# Design review: an antibody Fv against a ubiquitin-like domain

The starting design is an antibody Fv that holds the N-terminal segment of its target, a ubiquitin-like domain-containing protein from the Terrabacteria group, between its heavy and light chains. Every structure and binding outcome here is computed, and none has been measured.

Target sequence: MSATATPSKVRLFLEDHTGNKRREARVAAEAPVRELVPAVITALGLPTTDPRGRPQHYHLAYENRQLQMEETLEAAGVVEGATLTVVPEMTAG

Starting design: VH: EVKLLESGPGLVQPSQTLSLTCTVSGFSKTKPDSSWVRQPPGKGLEWIAAIDSKGQENYNSALKSRLSINRDTSKSQVFLKMNSLQTEDTAIYFCTRADFALGNEYWGPGTMVTVSS VL: DIQMTQSPPSLSASLGDKVTITCQASQDDIVDDAWYQQKPGKAPRQLIRYLAVLALGTPSRFSGSGSGRDFSFSISNVASEDIASYYCLQDHDTATFGAGTKLEIK

A model of the two together, with the target as the first chain:
């Protein structure tokens, strides 16, 4: 992403949990998930608040596994052509 | 504390080869992602070359035929070689490194290279 | 390589204004975008990476947005210390800086 880093990129698809928003992207394999989540939310135009006005939190999922915030895509074994799903976190009222 | 310092010849003549060294201290990663960026006087930034943690080299396509980037991890150094210098290569040359875990990017202060007859 | 169009080339703002700088890249890449600040006589500093993620030490009045080929950078509540040149960058196998925007405070 930066002038100092041209790390290996992974070509993949970013998708919201409904499948209605889907984008092809190249993402740095070494970036931690915690930095990718807000970038993906912004790029897909996802809501930042829930219907009650509280902050809406999200995680990334790969092959039905929630990726950990300090994990990288490389460490998670994300391969070329994979799909990552942006999943809203449910809050109990 | 991470510090980067560029060193080079200062003044060189056209057709000569430029050799620049970037020395890094305080950085714990043994094979860091590093790049070189230049800025001609009064002009904008131009990315030149990078070497990633896996040793993959990437070059600005307009300059690629004249460039070589290498590193010596035992000395925490990154090198840039540019052949066939012309006056248009006059610029401040910066080295940079990324720390993706901390979300930080480090730049040296730059070294001026003047290509003049 | 990526072709990058950054606009405007220069900007004059009053303290407290909101300013926006835009870049358009020749390739569609939604997460490999960054913004840099360079004060006179100094090395550049990354302010934003991955489209909208603030780099360490970047004040929250700086923000980034965009998708695809088009991305933008905004400063809310412009302060005197924001006098600088600003550059976008897009990074694929190679990287390309925009031509820069010089911000002056008036």
């Amino acid at each position: 992403m930066s002038a100092t880093a041209t790390p290996s990129k992974v070509r993949l698809f970013l998708e919201d949990h409904t499948g209605n928003k889907r984008r092809e992207a190249r993402v740095a394999a070494e970036a931690p998930v915690r930095e990718l989540v807000p970038a993906v939310i912004t790029a897909l135009g996802l809501p930042t608040t829930d219907p009650r006005g509280r902050p809406q939190h999200y995680h990334l999922a790969y092959e039905n596994r929630q990726l950990q915030m300090e994990e990288t895509l490389e460490a998670a074994g994300v391969v070329e052509g994979a799909t990552l799903t942006v999943v809203p976190e449910m809050t109990a009222g | 504390e991470v510090k980067l310092l560029e060193s080079g010849p200062g003044l060189v003549q056209p057709s000569q080869t430029l050799s620049l060294t970037c020395t890094v201290s305080g950085f714990s990663k043994t094979k860091p992602d590093s790049s070189w960026v230049r800025q001609p006087p009064g002009k904008g930034l131009e990315w030149i070359a990078a070497i990633d943690s896996k040793g993959q080299e990437n070059y600005n396509s307009a300059l690629k035929s004249r460039l070589s980037i290498n590193r010596d991890t035992s000395k925490s150094q990154v090198f840039l070689k540019m052949n066939s210098l012309q006056t248009e290569d006059t610029a401040i040359y910066f080295c940079t490194r990324a720390d993706f875990a901390l979300g930080n990017e480090y730049w040296g202060p730059g070294t001026m290279v003047t290509v003049s007859s | 390589d990526i072709q990058m169009t950054q606009s405007p080339p220069s900007l004059s703002a009053s303290l407290g204004d909101k300013v926006t700088i835009t870049c358009q890249a020749s390739q569609d890449d939604i997460v490999d975008d960054a913004w840099y600040q360079q004060k006179p006589g100094k090395a550049p500093r990354q302010l934003i990476r991955y489209l909208a993620v603030l780099a360490l030490g970047t004040p929250s009045r700086f923000s980034g947005s965009g998708s695809g080929r088009d991305f933008s950078f905004s400063i809310s509540n412009v302060a005197s210390e924001d006098i600088a040149s600003y550059y976008c960058l897009q990074d694929h196998d190679t990287a390309t800086f925009g031509a820069g925007t010089k911000l002056e405070i008036k």

Numbering runs sequentially along each chain and follows no antibody scheme. Binder residues are marked heavy-chain or light-chain.

Both chains surround the target's Ser2, Ala3 and Thr4. The heavy chain also reaches Pro7, Glu30 and Glu74. The light chain covers the helix from Glu35 to Ala43 and sets acidic residues against Lys9, Arg23 and Arg26 on the target's strands. Each candidate is made from, and compared with, the best design so far, called the baseline.

## Light-chain Arg49Tyr and Leu89Met

Light-chain Arg49, in the framework, forms a salt bridge with the target's Glu35, and Leu89 in CDR-L3 rests against the target's Ser2. These changes may render the binder less potent than the baseline, by prediction. No reliable pose emerges. Losing the charge pair is a plausible cause, though the changes are not separated.

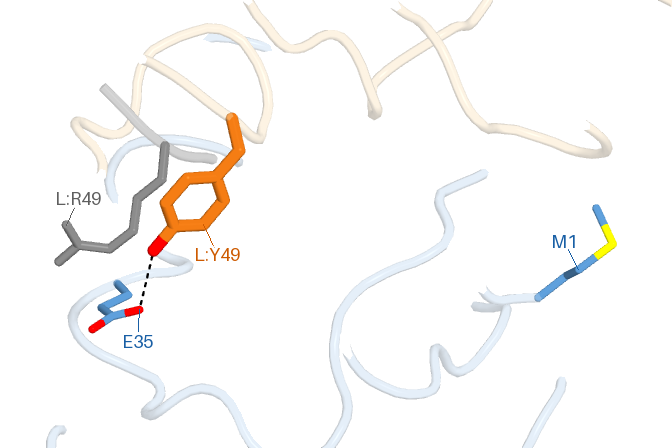
Light-chain Arg49Tyr near target Met1 and Glu35, with the old side chain gray, the new one orange and target residues blue. Throughout, dashed lines are the polar contacts of just the one model drawn; a bond that most other predictions lack is treated as absent in the text.

## Heavy-chain Asp52Tyr and light-chain Asp91Tyr

Heavy-chain Asp52 in CDR-H2 lies against the target's Pro7, while light-chain Asp91 in CDR-L3 pairs with its Lys9. The predicted call is reduced binding. The complex cannot be placed with confidence. Two bulky rings may crowd the N-terminal segment, and tyrosine cannot keep the salt bridge.

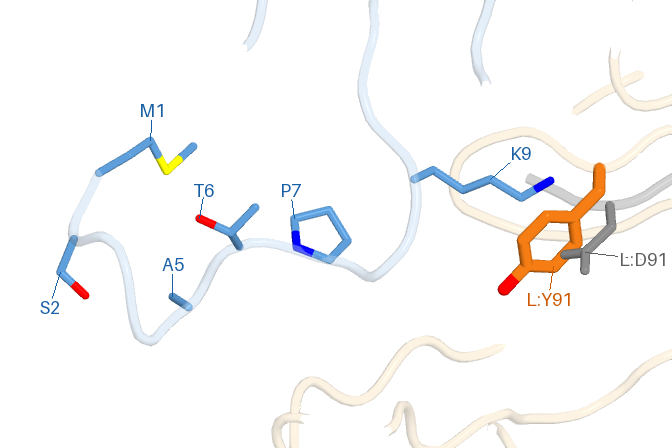
Light-chain Asp91Tyr with target Met1, Ser2, Ala5, Thr6, Pro7 and Lys9.

## Heavy-chain Asp33Gln and light-chain Asp93Glu

Heavy-chain Asp33 in CDR-H1 touches the target's Ala5 and sits near the like-charged Glu30. Light-chain Asp93 in CDR-L3 forms a salt bridge with the target's Arg26. Here the prediction is that binding is flat, so the baseline stays. Gln33 keeps the Ala5 contact without the repulsion, but Glu93 only grazes Arg26, and heavy-chain Lys29 loses its bridge to Glu30. Gains and losses may cancel.

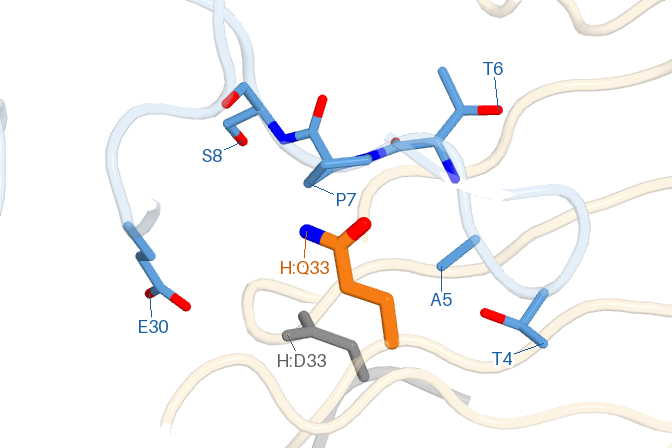
Heavy-chain Asp33Gln with target Thr4 through Ser8 and Glu30.

## Light-chain Arg49Phe

This candidate replaces only light-chain Arg49, the partner of the target's Glu35. Per the model, binding moves downward. There is no dependable pose, as with tyrosine here. Both rings remove the positive charge, which suggests that this acidic spot on the helix needs its counter-ion.

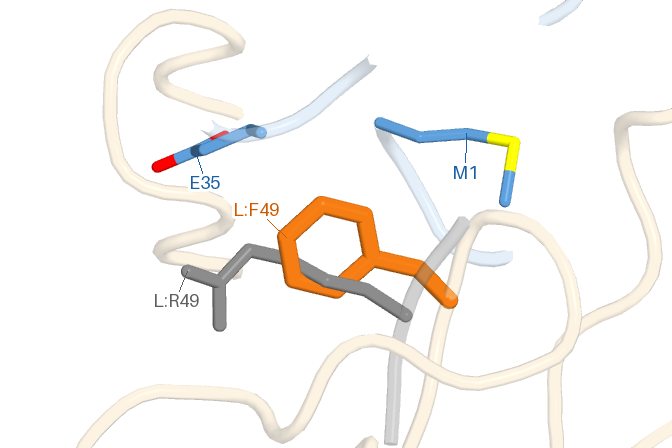
Light-chain Arg49Phe near target Met1 and Glu35.

## Heavy-chain Phe100Tyr and light-chain Asp32Asn

Heavy-chain Phe100 in CDR-H3 contacts the target's Pro7. Light-chain Asp32 in CDR-L1 touches its Met1 and Arg26 and pairs with Lys9. This variant is predicted to bind better and becomes the baseline. Tyr100 lies against Glu30, Asn32 hydrogen-bonds to the Arg26 backbone, and heavy-chain Asp52 gains a hydrogen bond to Ser8. An amide can donate to a backbone carbonyl, and a hydroxyl may suit the polar loop, but neither change can claim the gain alone.

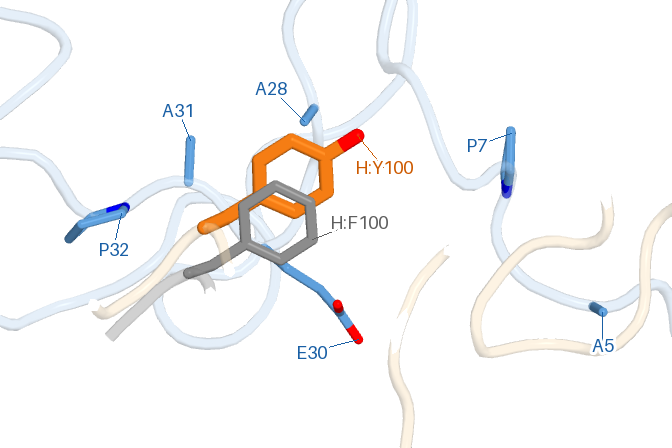
Heavy-chain Phe100Tyr with target Ala5, Pro7, Ala28, Glu30, Ala31 and Pro32.

## Heavy-chain Ala101Thr and light-chain Leu51Trp

Heavy-chain Ala101 in CDR-H3 now only brushes the target's Arg34, while light-chain Leu51 in CDR-L2 sits against Thr42 and Ala43 on the same helix. Predicted binding with this pair worsens. No convincing pose is found. Both replacements are larger, so there may be too little room along the helix for one or both.

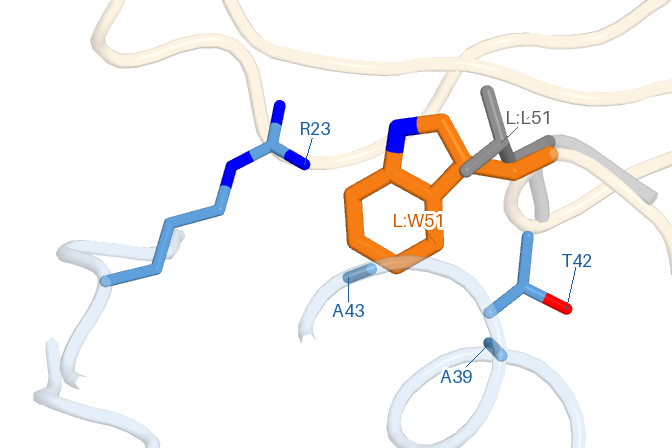
Light-chain Leu51Trp with target Arg23, Ala39, Thr42 and Ala43.

## Light-chain Ile30Met

Light-chain Ile30 in CDR-L1 contacts the target's Arg23 and Ala43, where a strand meets the helix. Methionine is expected to leave the binder about as potent, and is not kept. Met30 merely skims Arg23, and light-chain Ala52 loses touch with Thr42. That these losses cost so little is not explained by the contacts.

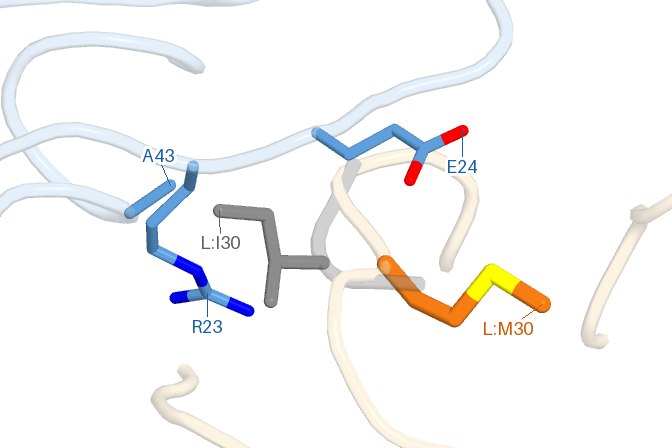
Light-chain Ile30Met with target Arg23, Glu24 and Ala43.

## Heavy-chain Asp52Pro and light-chain Asn32Tyr

Heavy-chain Asp52 hydrogen-bonds to the target's Ser8, and light-chain Asn32 to its Arg26 backbone. The prediction is that these changes reduce binding. Pro52 hardly reaches Ser8, Tyr32 leans on Lys9, and the pose shifts, breaking the bridge from light-chain Asp28 to Arg23. Giving up both hydrogen bonds probably contributes.

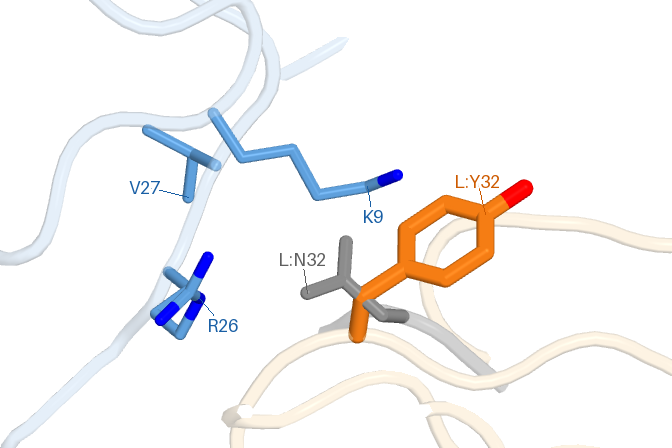
Light-chain Asn32Tyr with target Lys9, Arg26 and Val27.

## Heavy-chain Ser53Phe and light-chain Asp29Glu

Heavy-chain Ser53 in CDR-H2 hydrogen-bonds to the target's Glu30, and light-chain Asp29 in CDR-L1 is in marginal contact with its Arg26. The computed call is that binding is flat, and the baseline stands. Phe53 rests on Glu30, while Glu29 grazes Arg23 and Glu24. New packing at Thr4, Pro7 and Ala25 may offset the lost polar links to Ser8, Arg23 and Glu30.

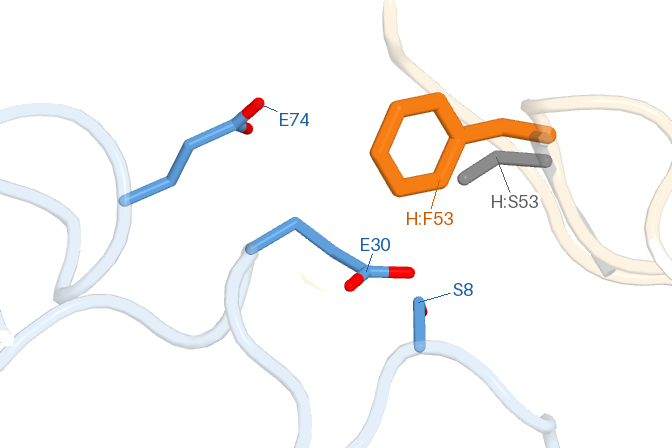
Heavy-chain Ser53Phe with target Ser8, Glu30 and Glu74.

## Light-chain Ile30Phe

Light-chain Ile30, still against the target's Arg23 and Ala43, now becomes aromatic. Modelled binding moves upward, and this candidate is the new baseline. Phe30 keeps those contacts and adds Leu14, Ala25 and Leu44. A broad, rigid ring seems to fill the hydrophobic patch between strands and helix more fully than isoleucine or flexible methionine.

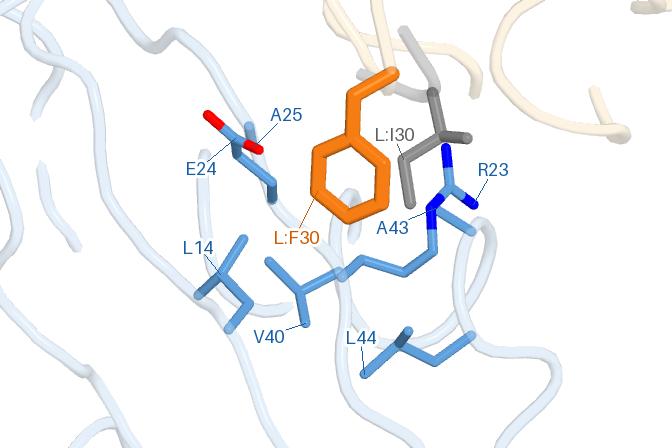
Light-chain Ile30Phe with target Leu14, Arg23, Glu24, Ala25, Val40, Ala43 and Leu44.

## Heavy-chain Ser35Thr and Asp52Ser

Heavy-chain Ser35 in CDR-H1 hydrogen-bonds to the target's Thr4, as Asp52 does to its Ser8. The variant is predicted to bind worse. Thr35 still touches Thr4 and Ser52 meets Pro7, but both hydrogen bonds are gone. Even these modest changes appear to disturb the polar fit around the N-terminal segment.

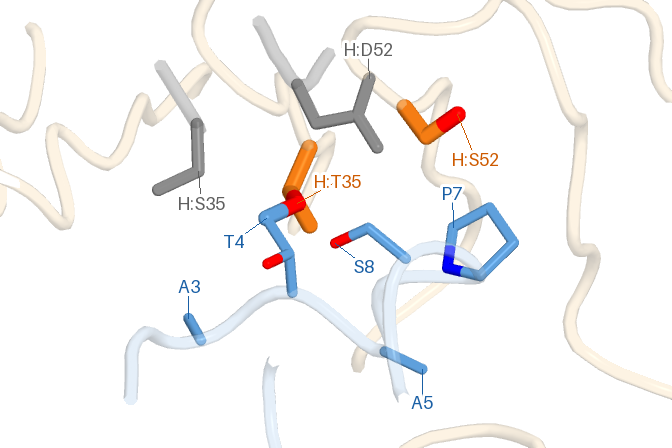
Heavy-chain Ser35Thr and Asp52Ser with target Ala3, Thr4, Ala5, Pro7 and Ser8.

## Heavy-chain Gln56Val

Heavy-chain Gln56 in CDR-H2 makes only slight contact with the target's Ser8. Predicted binding with valine holds, and the change is not adopted. Val56 is just as peripheral, so in this baseline there seems little to gain or lose.

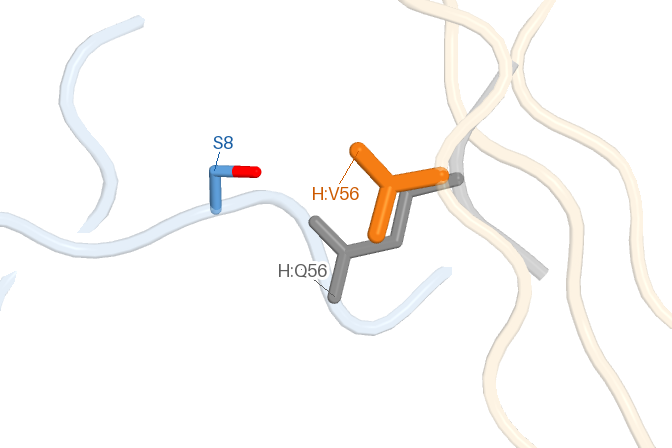
Heavy-chain Gln56Val beside target Ser8.

## Heavy-chain Gly103Ser and light-chain Thr94Gly

Heavy-chain Gly103 in CDR-H3 brushes the target's Glu35, and light-chain Thr94 in CDR-L3 brushes its Thr6. The pair is expected to make the binder more potent and is carried forward. Ser103 hydrogen-bonds to Arg34, while Gly94 stays marginal. Heavy-chain Glu105 gains a bond to the Thr4 backbone and light-chain Asp93 a bridge to Lys9, although light-chain Phe30 leaves Leu44. The new hydroxyl may help, as may a more flexible CDR-L3, but their shares are unknown.

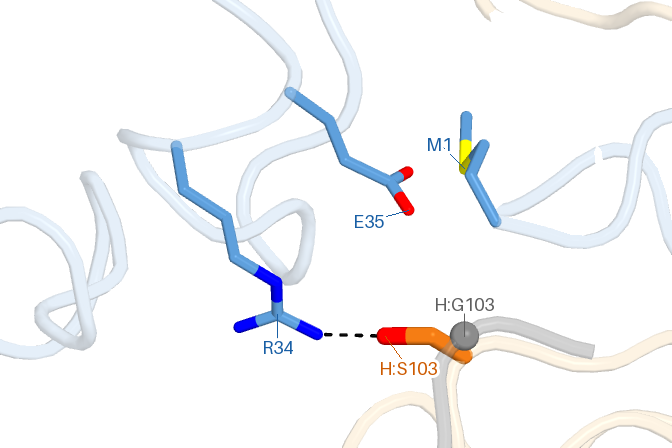
Heavy-chain Gly103Ser with target Met1, Arg34 and Glu35.

## Heavy-chain Glu105Gln

Heavy-chain Glu105 in CDR-H3 hydrogen-bonds to the target's Ser2 and Thr4, including the Thr4 backbone. The predicted call is sharply reduced binding. Gln105 makes no lasting contact, the pose shifts, and heavy-chain Ser35 also releases Thr4. Since the size hardly changes, the site probably needs the charged carboxylate, whose oxygens can both accept hydrogen bonds.

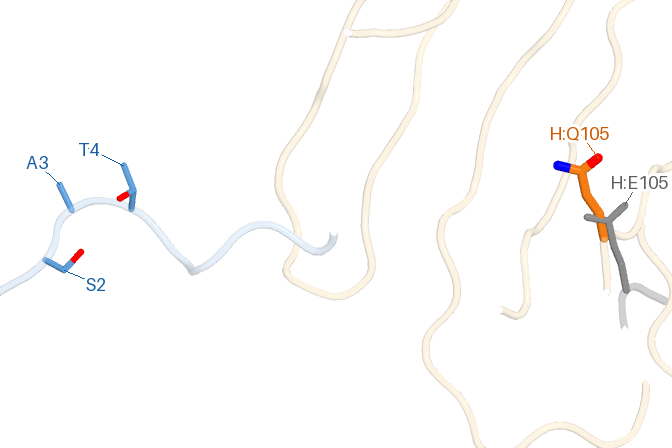
Heavy-chain Glu105Gln with target Ser2, Ala3 and Thr4.

## Light-chain His92Phe

Light-chain His92 in CDR-L3 has no persistent target contact in this baseline. Here the computed call is that binding is far down. Phe92 settles against the target's Glu24 and Arg26, but the pose moves, and heavy-chain Ser35 and Trp47 lose their hydrogen bonds to Thr4. The new contacts seem to come at the expense of a more valuable anchor.

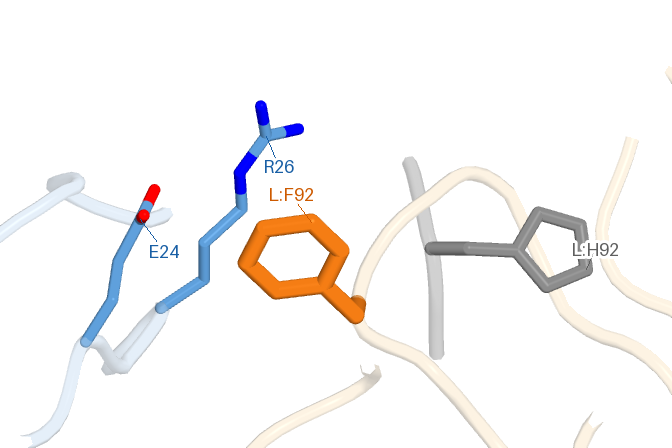
Light-chain His92Phe with target Glu24 and Arg26, the old binder laid onto the new pose.

## Heavy-chain Asp33Ile and Asn58Asp

Heavy-chain Asp33 still touches the target's Ala5 near Glu30, and Asn58 in CDR-H2 hydrogen-bonds to the side chain and backbone of its Thr6. Per the model, binding moves downward. Ile33 contacts Thr4 and Thr6, Asp58 lies against Pro7, and in the shifted pose heavy-chain Ser35 and Trp47 lose their bonds to Thr4. Removing the repulsion near Glu30 apparently cannot make up for this.

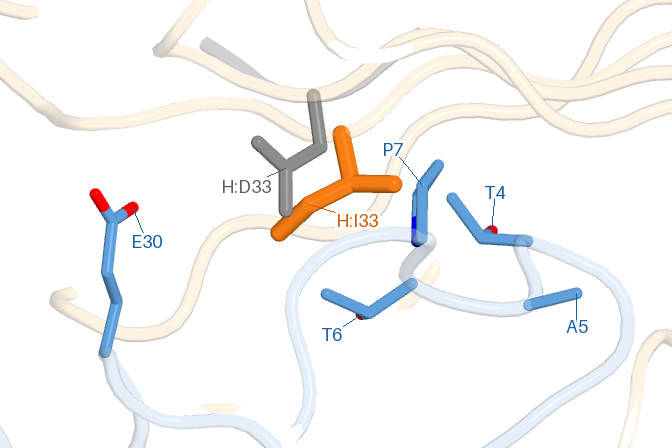
Heavy-chain Asp33Ile with target Thr4, Ala5, Thr6, Pro7 and Glu30.

## Heavy-chain Lys31Leu and Asn58Asp

Heavy-chain Lys31 in CDR-H1 has no steady hold on the target, whereas Asn58 bonds to the target's Thr6. This variant is expected to bind worse. Leu31 also stays clear, Asp58 again meets Pro7, and the same Thr4 bonds disappear. The repeat points toward Asp58, which lacks asparagine's hydrogen-bond donor, although it is never tested alone.

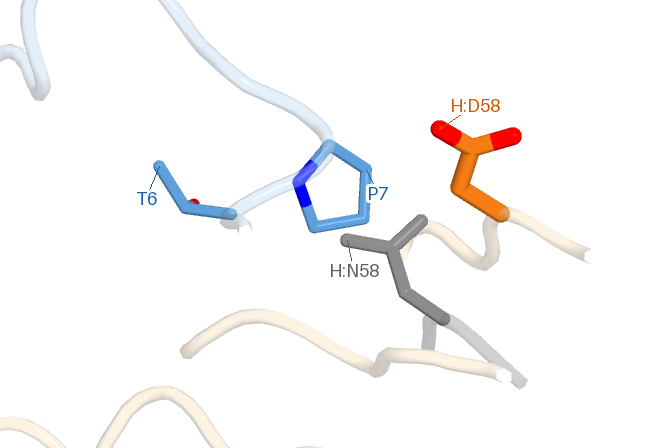
Heavy-chain Asn58Asp with target Thr6 and Pro7.

## Heavy-chain Gln56Val on the updated baseline

In the current baseline, heavy-chain Gln56 lies against the target's Ser8 and hydrogen-bonds to it. Predicted binding with valine worsens. Val56 has no sustained contact and no polar side-chain group. The same change was neutral earlier, so its cost seems to depend on whether the glutamine is engaged.

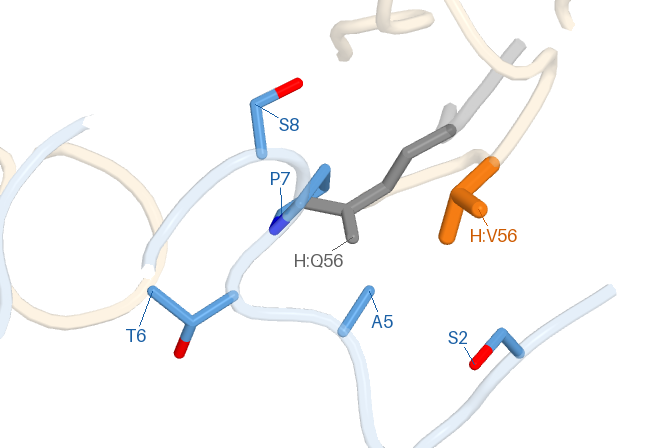
Heavy-chain Gln56Val with target Ser2 and Ala5 through Ser8.

## The best design and what this target wants

The best design carries heavy-chain Phe100Tyr and Gly103Ser with light-chain Ile30Phe, Asp32Asn and Thr94Gly. It is predicted to bind far better than the start, with a confidently modelled interface.

Final design: VH: EVKLLESGPGLVQPSQTLSLTCTVSGFSKTKPDSSWVRQPPGKGLEWIAAIDSKGQENYNSALKSRLSINRDTSKSQVFLKMNSLQTEDTAIYFCTRADYALSNEYWGPGTMVTVSS VL: DIQMTQSPPSLSASLGDKVTITCQASQDDFVNDAWYQQKPGKAPRQLIRYLAVLALGTPSRFSGSGSGRDFSFSISNVASEDIASYYCLQDHDGATFGAGTKLEIK

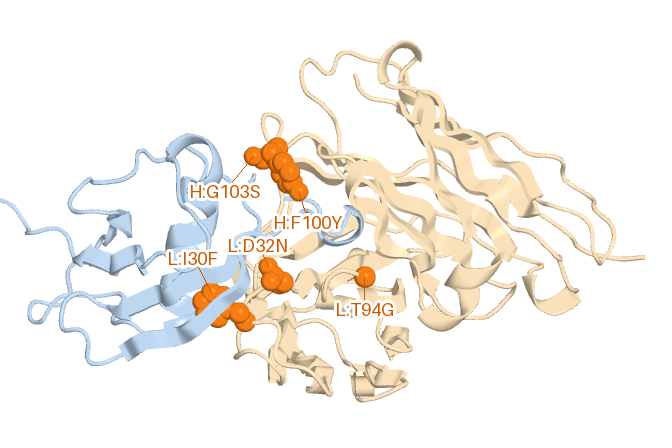
The whole final complex, with the target pale blue, the binder pale orange and side chains that differ from the start as orange spheres.

The predictions favor a precise polar grip on the target's N-terminal segment. Heavy-chain Glu105 supplies a carboxylate to Ser2 and Thr4, supported at Thr4 by Ser35, Trp47 and Thr96. Heavy-chain Asn58 bonds to Thr6, and Asp52 and Gln56 to Ser8.

On the folded domain, they favor an aromatic ring at light-chain position 30 for the patch around the target's Leu14, Ala25 and Ala43, and a positive light-chain Arg49 opposite Glu35. Acidic light-chain residues 28, 91 and 93 meet the basic strands. Heavy-chain Tyr100 and Ser103 and light-chain Asn32 and Gly94 are worth keeping, though each is supported only as part of a pair.

The predictions argue against neutralizing heavy-chain Glu105, placing rings at light-chain positions 49 or 92, and accepting new packing at the cost of the hydrogen bonds to the target's Thr4.